Researcher: The target is methylglyoxal synthase: MEGQRCIALIAHDEKKDDMADFARHHQKVLASFRIVATGTTGGRVQEACPGLEVIRLKSGPLGGDQQIGAMIATGEVDMLIFFTDPLTAMPHDVDVKALTRLATVYDIPMALNRATAENLIDFNSAD

The starting antibody Fv, numbered sequentially along each chain (H: heavy, L: light, target residues unprefixed), is: VH: EVQLVQSGAEVKKPGESLKISCKGSGYNFADFILAWVRQMPGKGLEWMGMILPIFSYIRYSPSFQGQVTISADKSITTAYLQWSSLKASDTAMYYCARLRFTRRIISLYWGQGTLVTVSS VL: DIVMTQTPLSSPVTLGQPASISCRSSQSFEHFRSRRRLSWLQQRPGQPPRLLIYKLSNRASGVPDRFSGSGAGTDFTLKISRVEAEDVGVYYCMQNVQMPITFGGGTKVEIK

Structure prediction before any mutation:
Amino acid sequence: MEGQRCIALIAHDEKKDDMADFARHHQKVLASFRIVATGTTGGRVQEACPGLEVIRLKSGPLGGDQQIGAMIATGEVDMLIFFTDPLTAMPHDVDVKALTRLATVYDIPMALNRATAENLIDFNSAD
Amino acid sequence: EVQLVQSGAEVKKPGESLKISCKGSGYNFADFILAWVRQMPGKGLEWMGMILPIFSYIRYSPSFQGQVTISADKSITTAYLQWSSLKASDTAMYYCARLRFTRRIISLYWGQGTLVTVSS
Amino acid sequence: DIVMTQTPLSSPVTLGQPASISCRSSQSFEHFRSRRRLSWLQQRPGQPPRLLIYKLSNRASGVPDRFSGSGAGTDFTLKISRVEAEDVGVYYCMQNVQMPITFGGGTKVEIK
Repeated sequence: MEGQRCIALIAHDEKKDDMADFARHHQKVLASFRIVATGTTGGRVQEACPGLEVIRLKSGPLGGDQQIGAMIATGEVDMLIFFTDPLTAMPHDVDVKALTRLATVYDIPMALNRATAENLIDFNSAD
Repeated sequence: EVQLVQSGAEVKKPGESLKISCKGSGYNFADFILAWVRQMPGKGLEWMGMILPIFSYIRYSPSFQGQVTISADKSITTAYLQWSSLKASDTAMYYCARLRFTRRIISLYWGQGTLVTVSS
Repeated sequence: DIVMTQTPLSSPVTLGQPASISCRSSQSFEHFRSRRRLSWLQQRPGQPPRLLIYKLSNRASGVPDRFSGSGAGTDFTLKISRVEAEDVGVYYCMQNVQMPITFGGGTKVEIK
């Protein structure tokens, strides 16, 4: 493990564009993190931010959310940004309950929307 | 209160299979890492691996990869450590432990241990 | 893997006297993710280990104030200010900086 903080990025299907836009707007701050993301979300972020190094885990259907959950539990992930879609979430979208419960049990900072995510990265940018 | 209760001592011969258990109670079993730790006679502690039961996510220490199988059954809140073919060098005390490592606090609960003796 | 090296292997101590146990890591624990991720375990004879000190210097619940932990970088110390008969056992340092979790080789404290 490197000395950098690790940030995990996940988005429901209808929020992946917003996640990519978030990453593009804040890529200077995000560059200070080790970035892990589910495969599809990671691909969208990497496409929007060619200069960032994004470690792509499995896609959601292949268990990428489970990988992030395990990394939270082992202390390998320090911050979770998970853009959720309560209005139009697809049946195959990542289960919000399991990941938010693990983030709570293991007491890591978590944002479920862009407004909170921007506050989190602004507050932690000097680190 | 958090409790981890392990299965009883085992006396086995080389080549036999074995599955020992660790039953957790007093907490939400699926949400916490459960680890296995070996202590060979007169020796120190060795991390063998862990499971995060909610996802059946298993991670082995490199020296134990392929040597044992870790599993869990969430419906009875029980984790398992299993050998397909025991060796005399597997003679040891085996502990299970529930881990929660956060930025502010650490909680670490141990089972009572299962003594496994493998001899001809 | 992070290697944790403990000294001494054995520490015979007269009752009421101090004991000091050292643990050295193969990697520095100076970064945000690694600092204070050092714990001490106590294993009394015939018992499972128990958490004694966590996050470098915090005593676990029920641990007497005669136990203290300190250190930085690669060098860590557990001190017992006045050894009592119940303190007999083996003490291990443990790191949770990275997986796999690793332990020091142990230091046996005994009454001479």

Modeller: All structures and effects here come from computation, not experiment.

Researcher: What does H:R100Y do in CDR-H3? The arginine lies against Y106 and hydrogen-bonds to the V105 backbone.

Modeller: It is predicted to strengthen binding and becomes the running best. Tyrosine keeps both contacts and adds packing against V105. An aromatic ring probably suits this hydrophobic patch, outweighing contacts lost at H:I33 and H:T102.

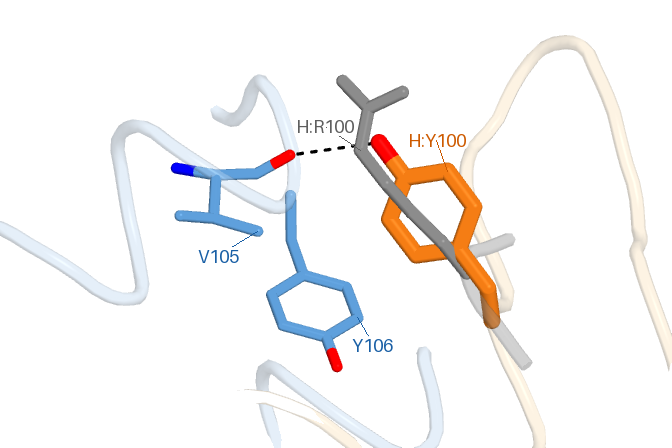
H:R100Y beside V105 and Y106, with the old side chain gray, the new one orange and target residues blue. These views use one predicted model apiece and draw its polar contacts as dashes; a bond that most other predictions lack is treated as absent in the text.

Researcher: In CDR-L1, L:R33 touches Q4 and R5 and forms a salt bridge with D78. What about L:R33E?

Modeller: Predicted binding hardly changes, so arginine stays. Glutamate still touches R5 but puts like charge near D78. A new contact between L:Q27 and E2 may compensate, or the bridge may contribute little.

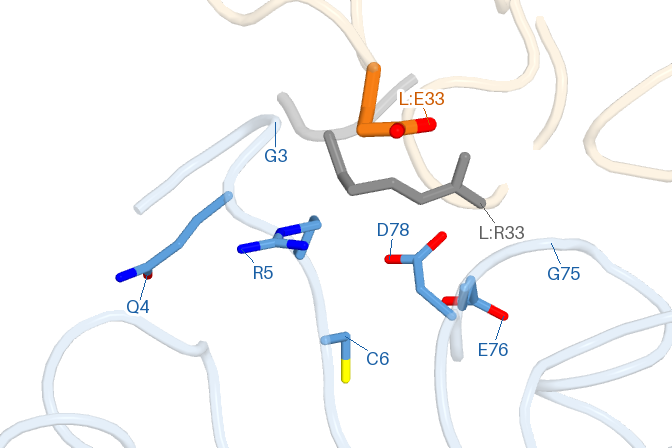
L:R33E with Q4, R5, E76 and D78.

Researcher: And H:L52F in CDR-H2, where leucine meets the helical residues A70, A73 and L102?

Modeller: That is a predicted loss. Phenylalanine keeps those partners and adds G69, but H:I54 loses A98 and L102. The bulkier ring may displace its neighbour.

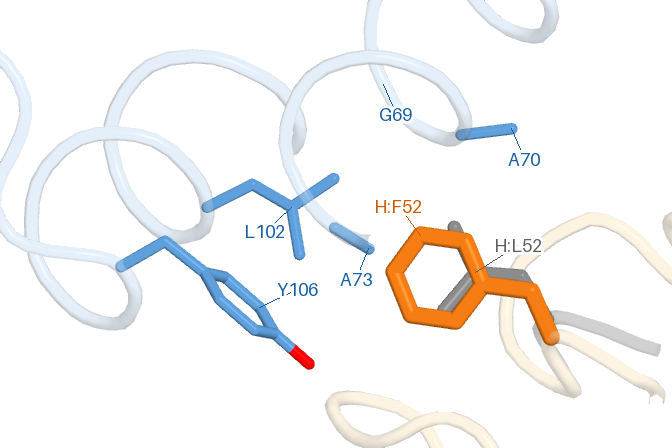
H:L52F among G69, A70, A73 and L102.

Researcher: H:F101 in CDR-H3 rests on T74. How does H:F101G fare?

Modeller: It is predicted to leave binding about level and is not kept. Glycine only grazes Y106, suggesting that the ring's contact with T74 is dispensable.

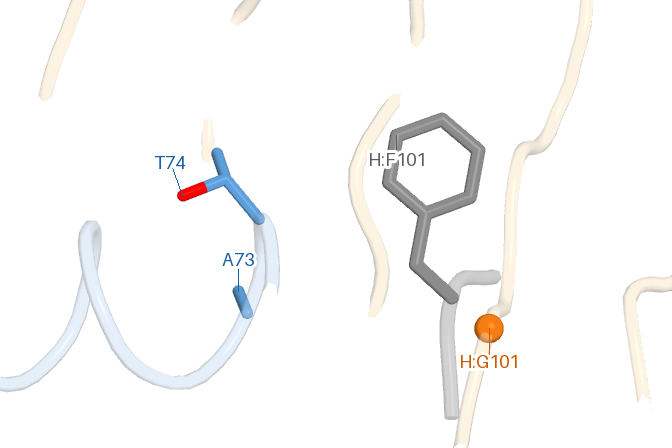
H:F101G near A73 and T74.

Researcher: L:E30 in CDR-L1 has no lasting target contact. What happens with L:E30S?

Modeller: This swap is predicted to boost binding and joins H:R100Y in the running best. Serine hydrogen-bonds to E2 through both backbone and side chain. Removing a negative charge probably lets the loop approach that glutamate.

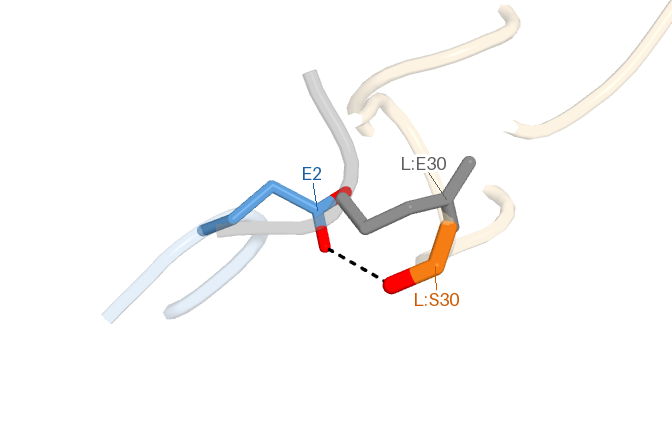
L:E30S beside E2.

Researcher: H:L34 in CDR-H1 also lacks a steady partner. What about H:L34I?

Modeller: The prediction is essentially unchanged, and leucine stays. Isoleucine does not engage the target either, as seems reasonable for a conservative swap outside the contact surface.

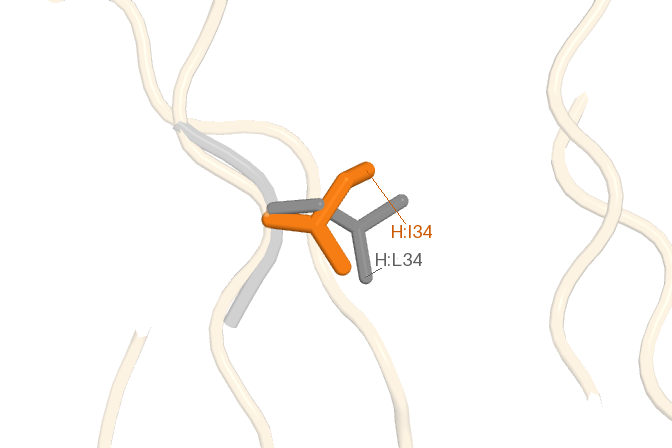
H:L34I, with no target residue close enough to draw.

Researcher: H:Y57 in CDR-H2 lies along a helix, on Q66, Q67 and A70. What does H:Y57L do?

Modeller: It is predicted to weaken binding sharply. Leucine retains Q66 and A70 but loses Q67, and L:R33 loses a hydrogen bond to the G3 backbone. Tyrosine's reach across the helix may matter.

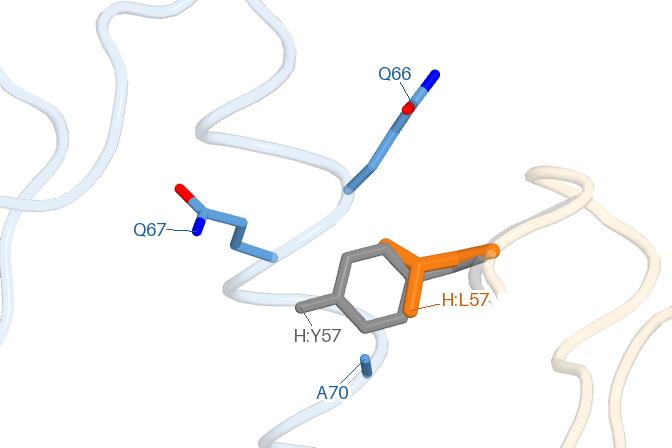
H:Y57L against Q66, Q67 and A70.

Researcher: What about H:Y100I, replacing the tyrosine that covers V105 and Y106?

Modeller: A large predicted loss follows. Isoleucine only brushes Y106 and lacks the hydrogen bond to V105, while several CDR-L1 contacts with E2 disappear. Hydrophobicity alone seems insufficient: both arginine and tyrosine offer length and a hydrogen-bond donor.

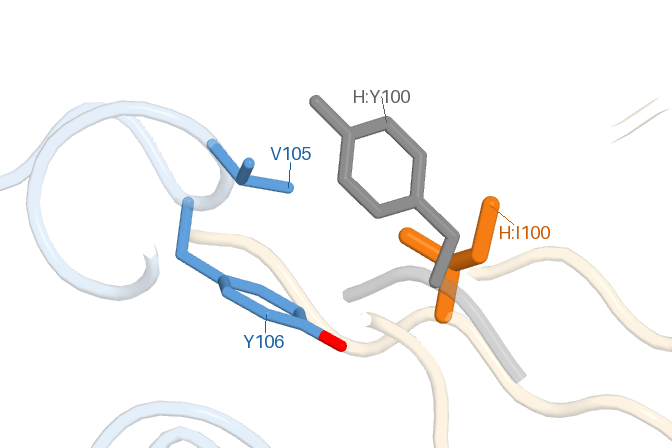
H:Y100I beside V105 and Y106.

Researcher: Nearby, H:T102 sits against Y106. How does H:T102L compare?

Modeller: It is predicted to diminish binding greatly. Leucine touches D107 as well as Y106, and L:R37 loses its salt bridge with D78. A larger nonpolar group may crowd D107 or shield its charge from water.

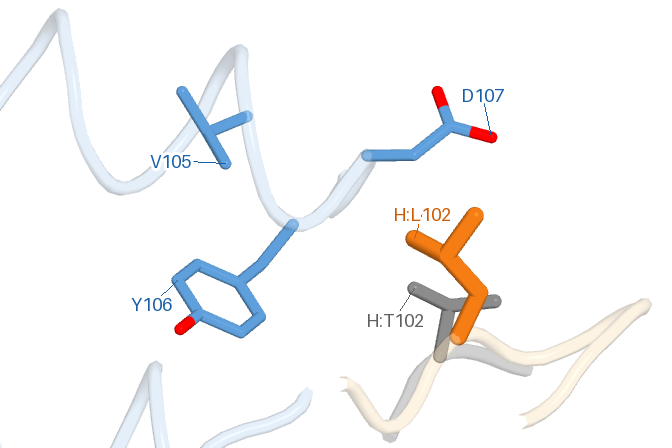
H:T102L with V105, Y106 and D107.

Researcher: And H:Y57N, at the tyrosine spanning Q66, Q67 and A70?

Modeller: Binding is predicted to weaken. Asparagine hydrogen-bonds to the Q66 backbone and touches A70, but misses Q67, while H:L52 loses A70. The new bond apparently cannot replace the ring's packing.

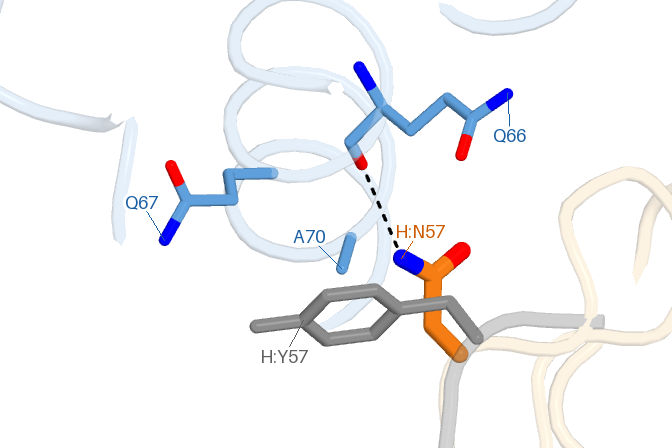
H:Y57N alongside Q66, Q67 and A70.

Researcher: L:M99 in CDR-L3 contacts T74 and E76. What comes of L:M99Y?

Modeller: This variant is a predicted loss. Tyrosine leaves T74 and only skims E76. Flexible methionine probably fits where a rigid ring cannot.

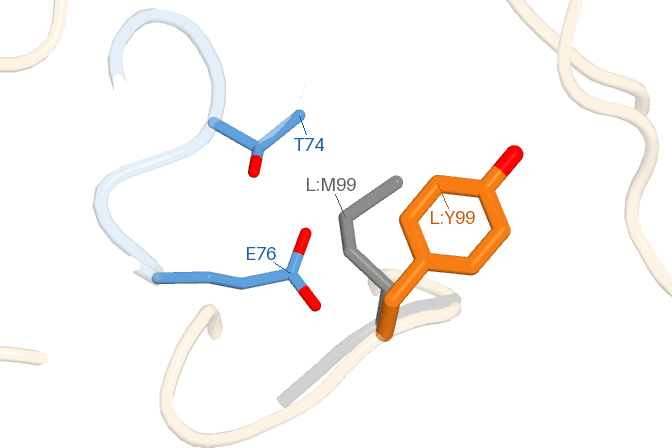
L:M99Y near T74 and E76.

Researcher: H:F55 in CDR-H2 nestles among Q66, A98 and L102. What about H:F55S?

Modeller: The swap is predicted to diminish binding. Serine keeps only Q66, and several CDR-L1 contacts with E2 go too. Although H:L52 picks up L102, that seems a poor substitute for the ring's hydrophobic surface.

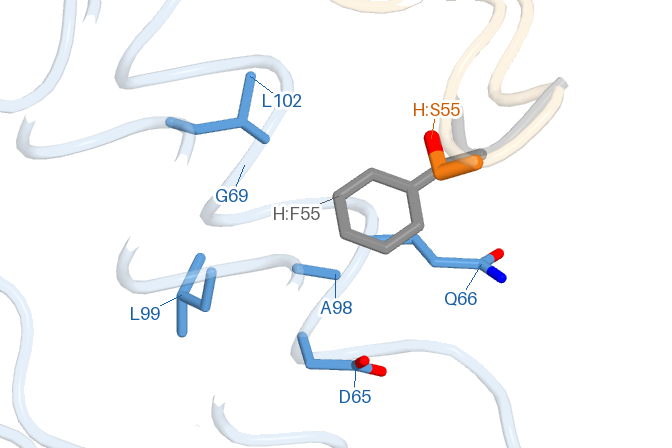
H:F55S among Q66, A98, L99 and L102.

Researcher: In the running best, H:F101 only brushes A73, T74 and Y106. What does H:F101L change?

Modeller: Very little in predicted binding, so phenylalanine remains. Leucine settles against T74, but since glycine is tolerated too, this side chain probably contributes little.

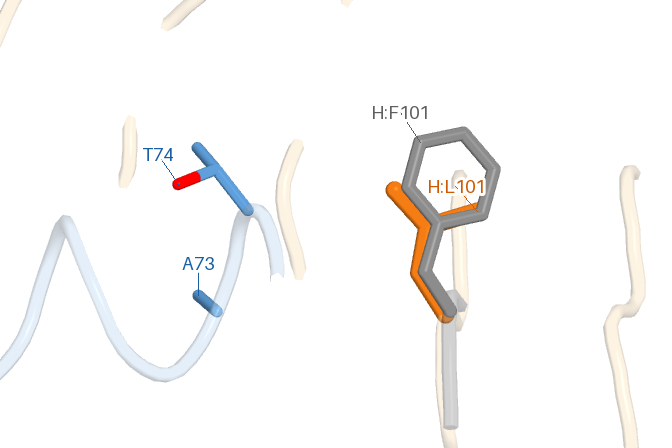
H:F101L beside A73 and T74.

Researcher: H:Y57H puts a different ring where tyrosine meets Q66, Q67 and A70. What is the result?

Modeller: It is predicted to weaken binding. Histidine holds on to A70 alone, suggesting that a smaller, more polar ring cannot cover the same stretch of helix.

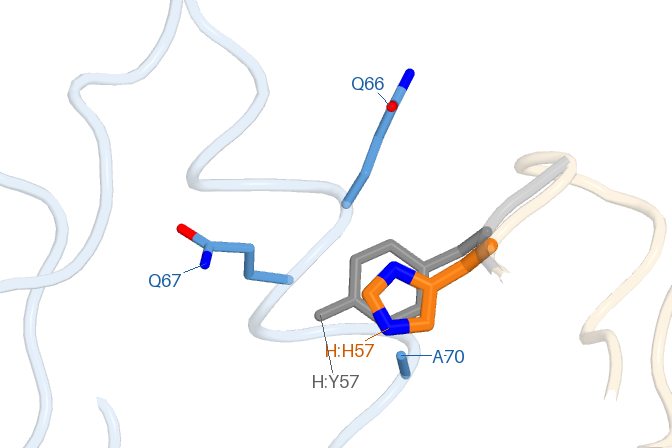
H:Y57H with Q66, Q67 and A70.

Researcher: And H:Y57V, starting from those same tyrosine contacts?

Modeller: It brings a predicted loss. Valine touches Q66 and A70 but, like the other replacements, misses Q67, which may be their shared weakness. The contacts do not clearly explain why leucine suffers more.

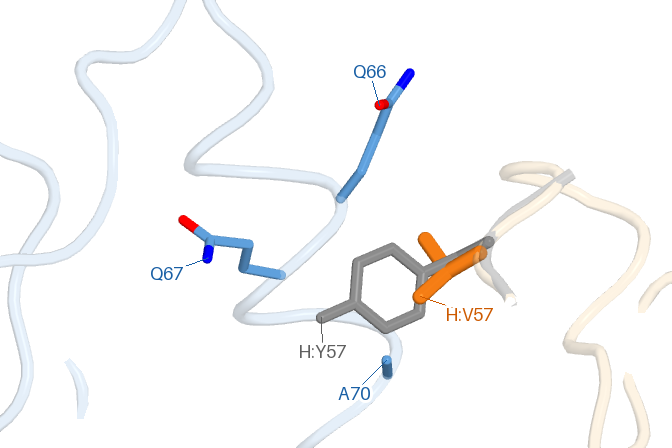
H:Y57V facing Q66, Q67 and A70.

Researcher: L:R37 in CDR-L1 forms a salt bridge with D78 and hydrogen-bonds to the G75 backbone. How does L:R37H fare?

Modeller: Predicted binding holds roughly steady, and the swap is not adopted. Histidine makes no lasting contact and some E2 contacts vanish, but L:R35 gains hydrogen bonds to the I72 and V77 backbones, possibly compensating.

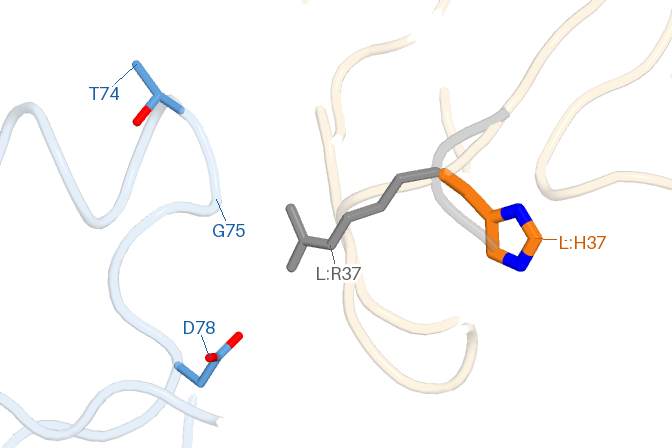
L:R37H near T74, G75 and D78.

Researcher: What about H:T102M, at the threonine resting on Y106?

Modeller: Binding is predicted to diminish. Methionine keeps Y106 and reaches D107, as leucine does. Extra nonpolar bulk beside that aspartate again looks unfavorable, despite the added contact.

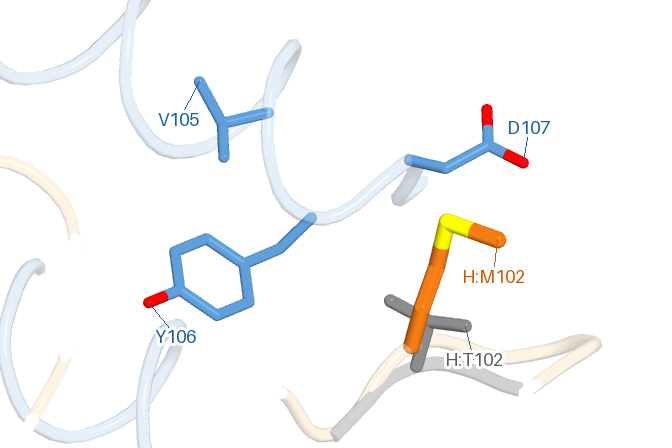
H:T102M beside V105, Y106 and D107.

Researcher: Which design is best overall?

Modeller: H:R100Y/L:E30S, a large predicted gain over the start, with moderate confidence in the modelled interface: VH: EVQLVQSGAEVKKPGESLKISCKGSGYNFADFILAWVRQMPGKGLEWMGMILPIFSYIRYSPSFQGQVTISADKSITTAYLQWSSLKASDTAMYYCARLYFTRRIISLYWGQGTLVTVSS VL: DIVMTQTPLSSPVTLGQPASISCRSSQSFSHFRSRRRLSWLQQRPGQPPRLLIYKLSNRASGVPDRFSGSGAGTDFTLKISRVEAEDVGVYYCMQNVQMPITFGGGTKVEIK

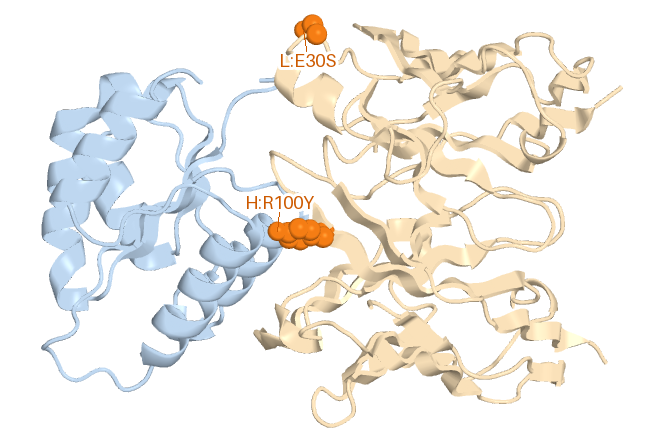
The final complex, with the target pale blue, the binder pale orange and the H:R100Y/L:E30S side chains as orange spheres.

Researcher: What does this target want from a binder?

Modeller: The predictions favor aromatic side chains on its helices: H:Y100 covering V105 and Y106 while hydrogen-bonding to the V105 backbone, H:Y57 spanning Q66, Q67 and A70, and H:F55 reaching A98 and L102. Near E2, they favor a small, neutral hydrogen-bonding residue, L:S30, over glutamate.

They disfavor shrinking those aromatics, putting rings in place of H:L52 or L:M99, and replacing the compact, polar H:T102 with a larger hydrophobic residue. H:F101 and H:L34 appear tolerant of the swaps tried, and either L:R33 or L:R37 can give up its salt bridge with D78 at little predicted cost.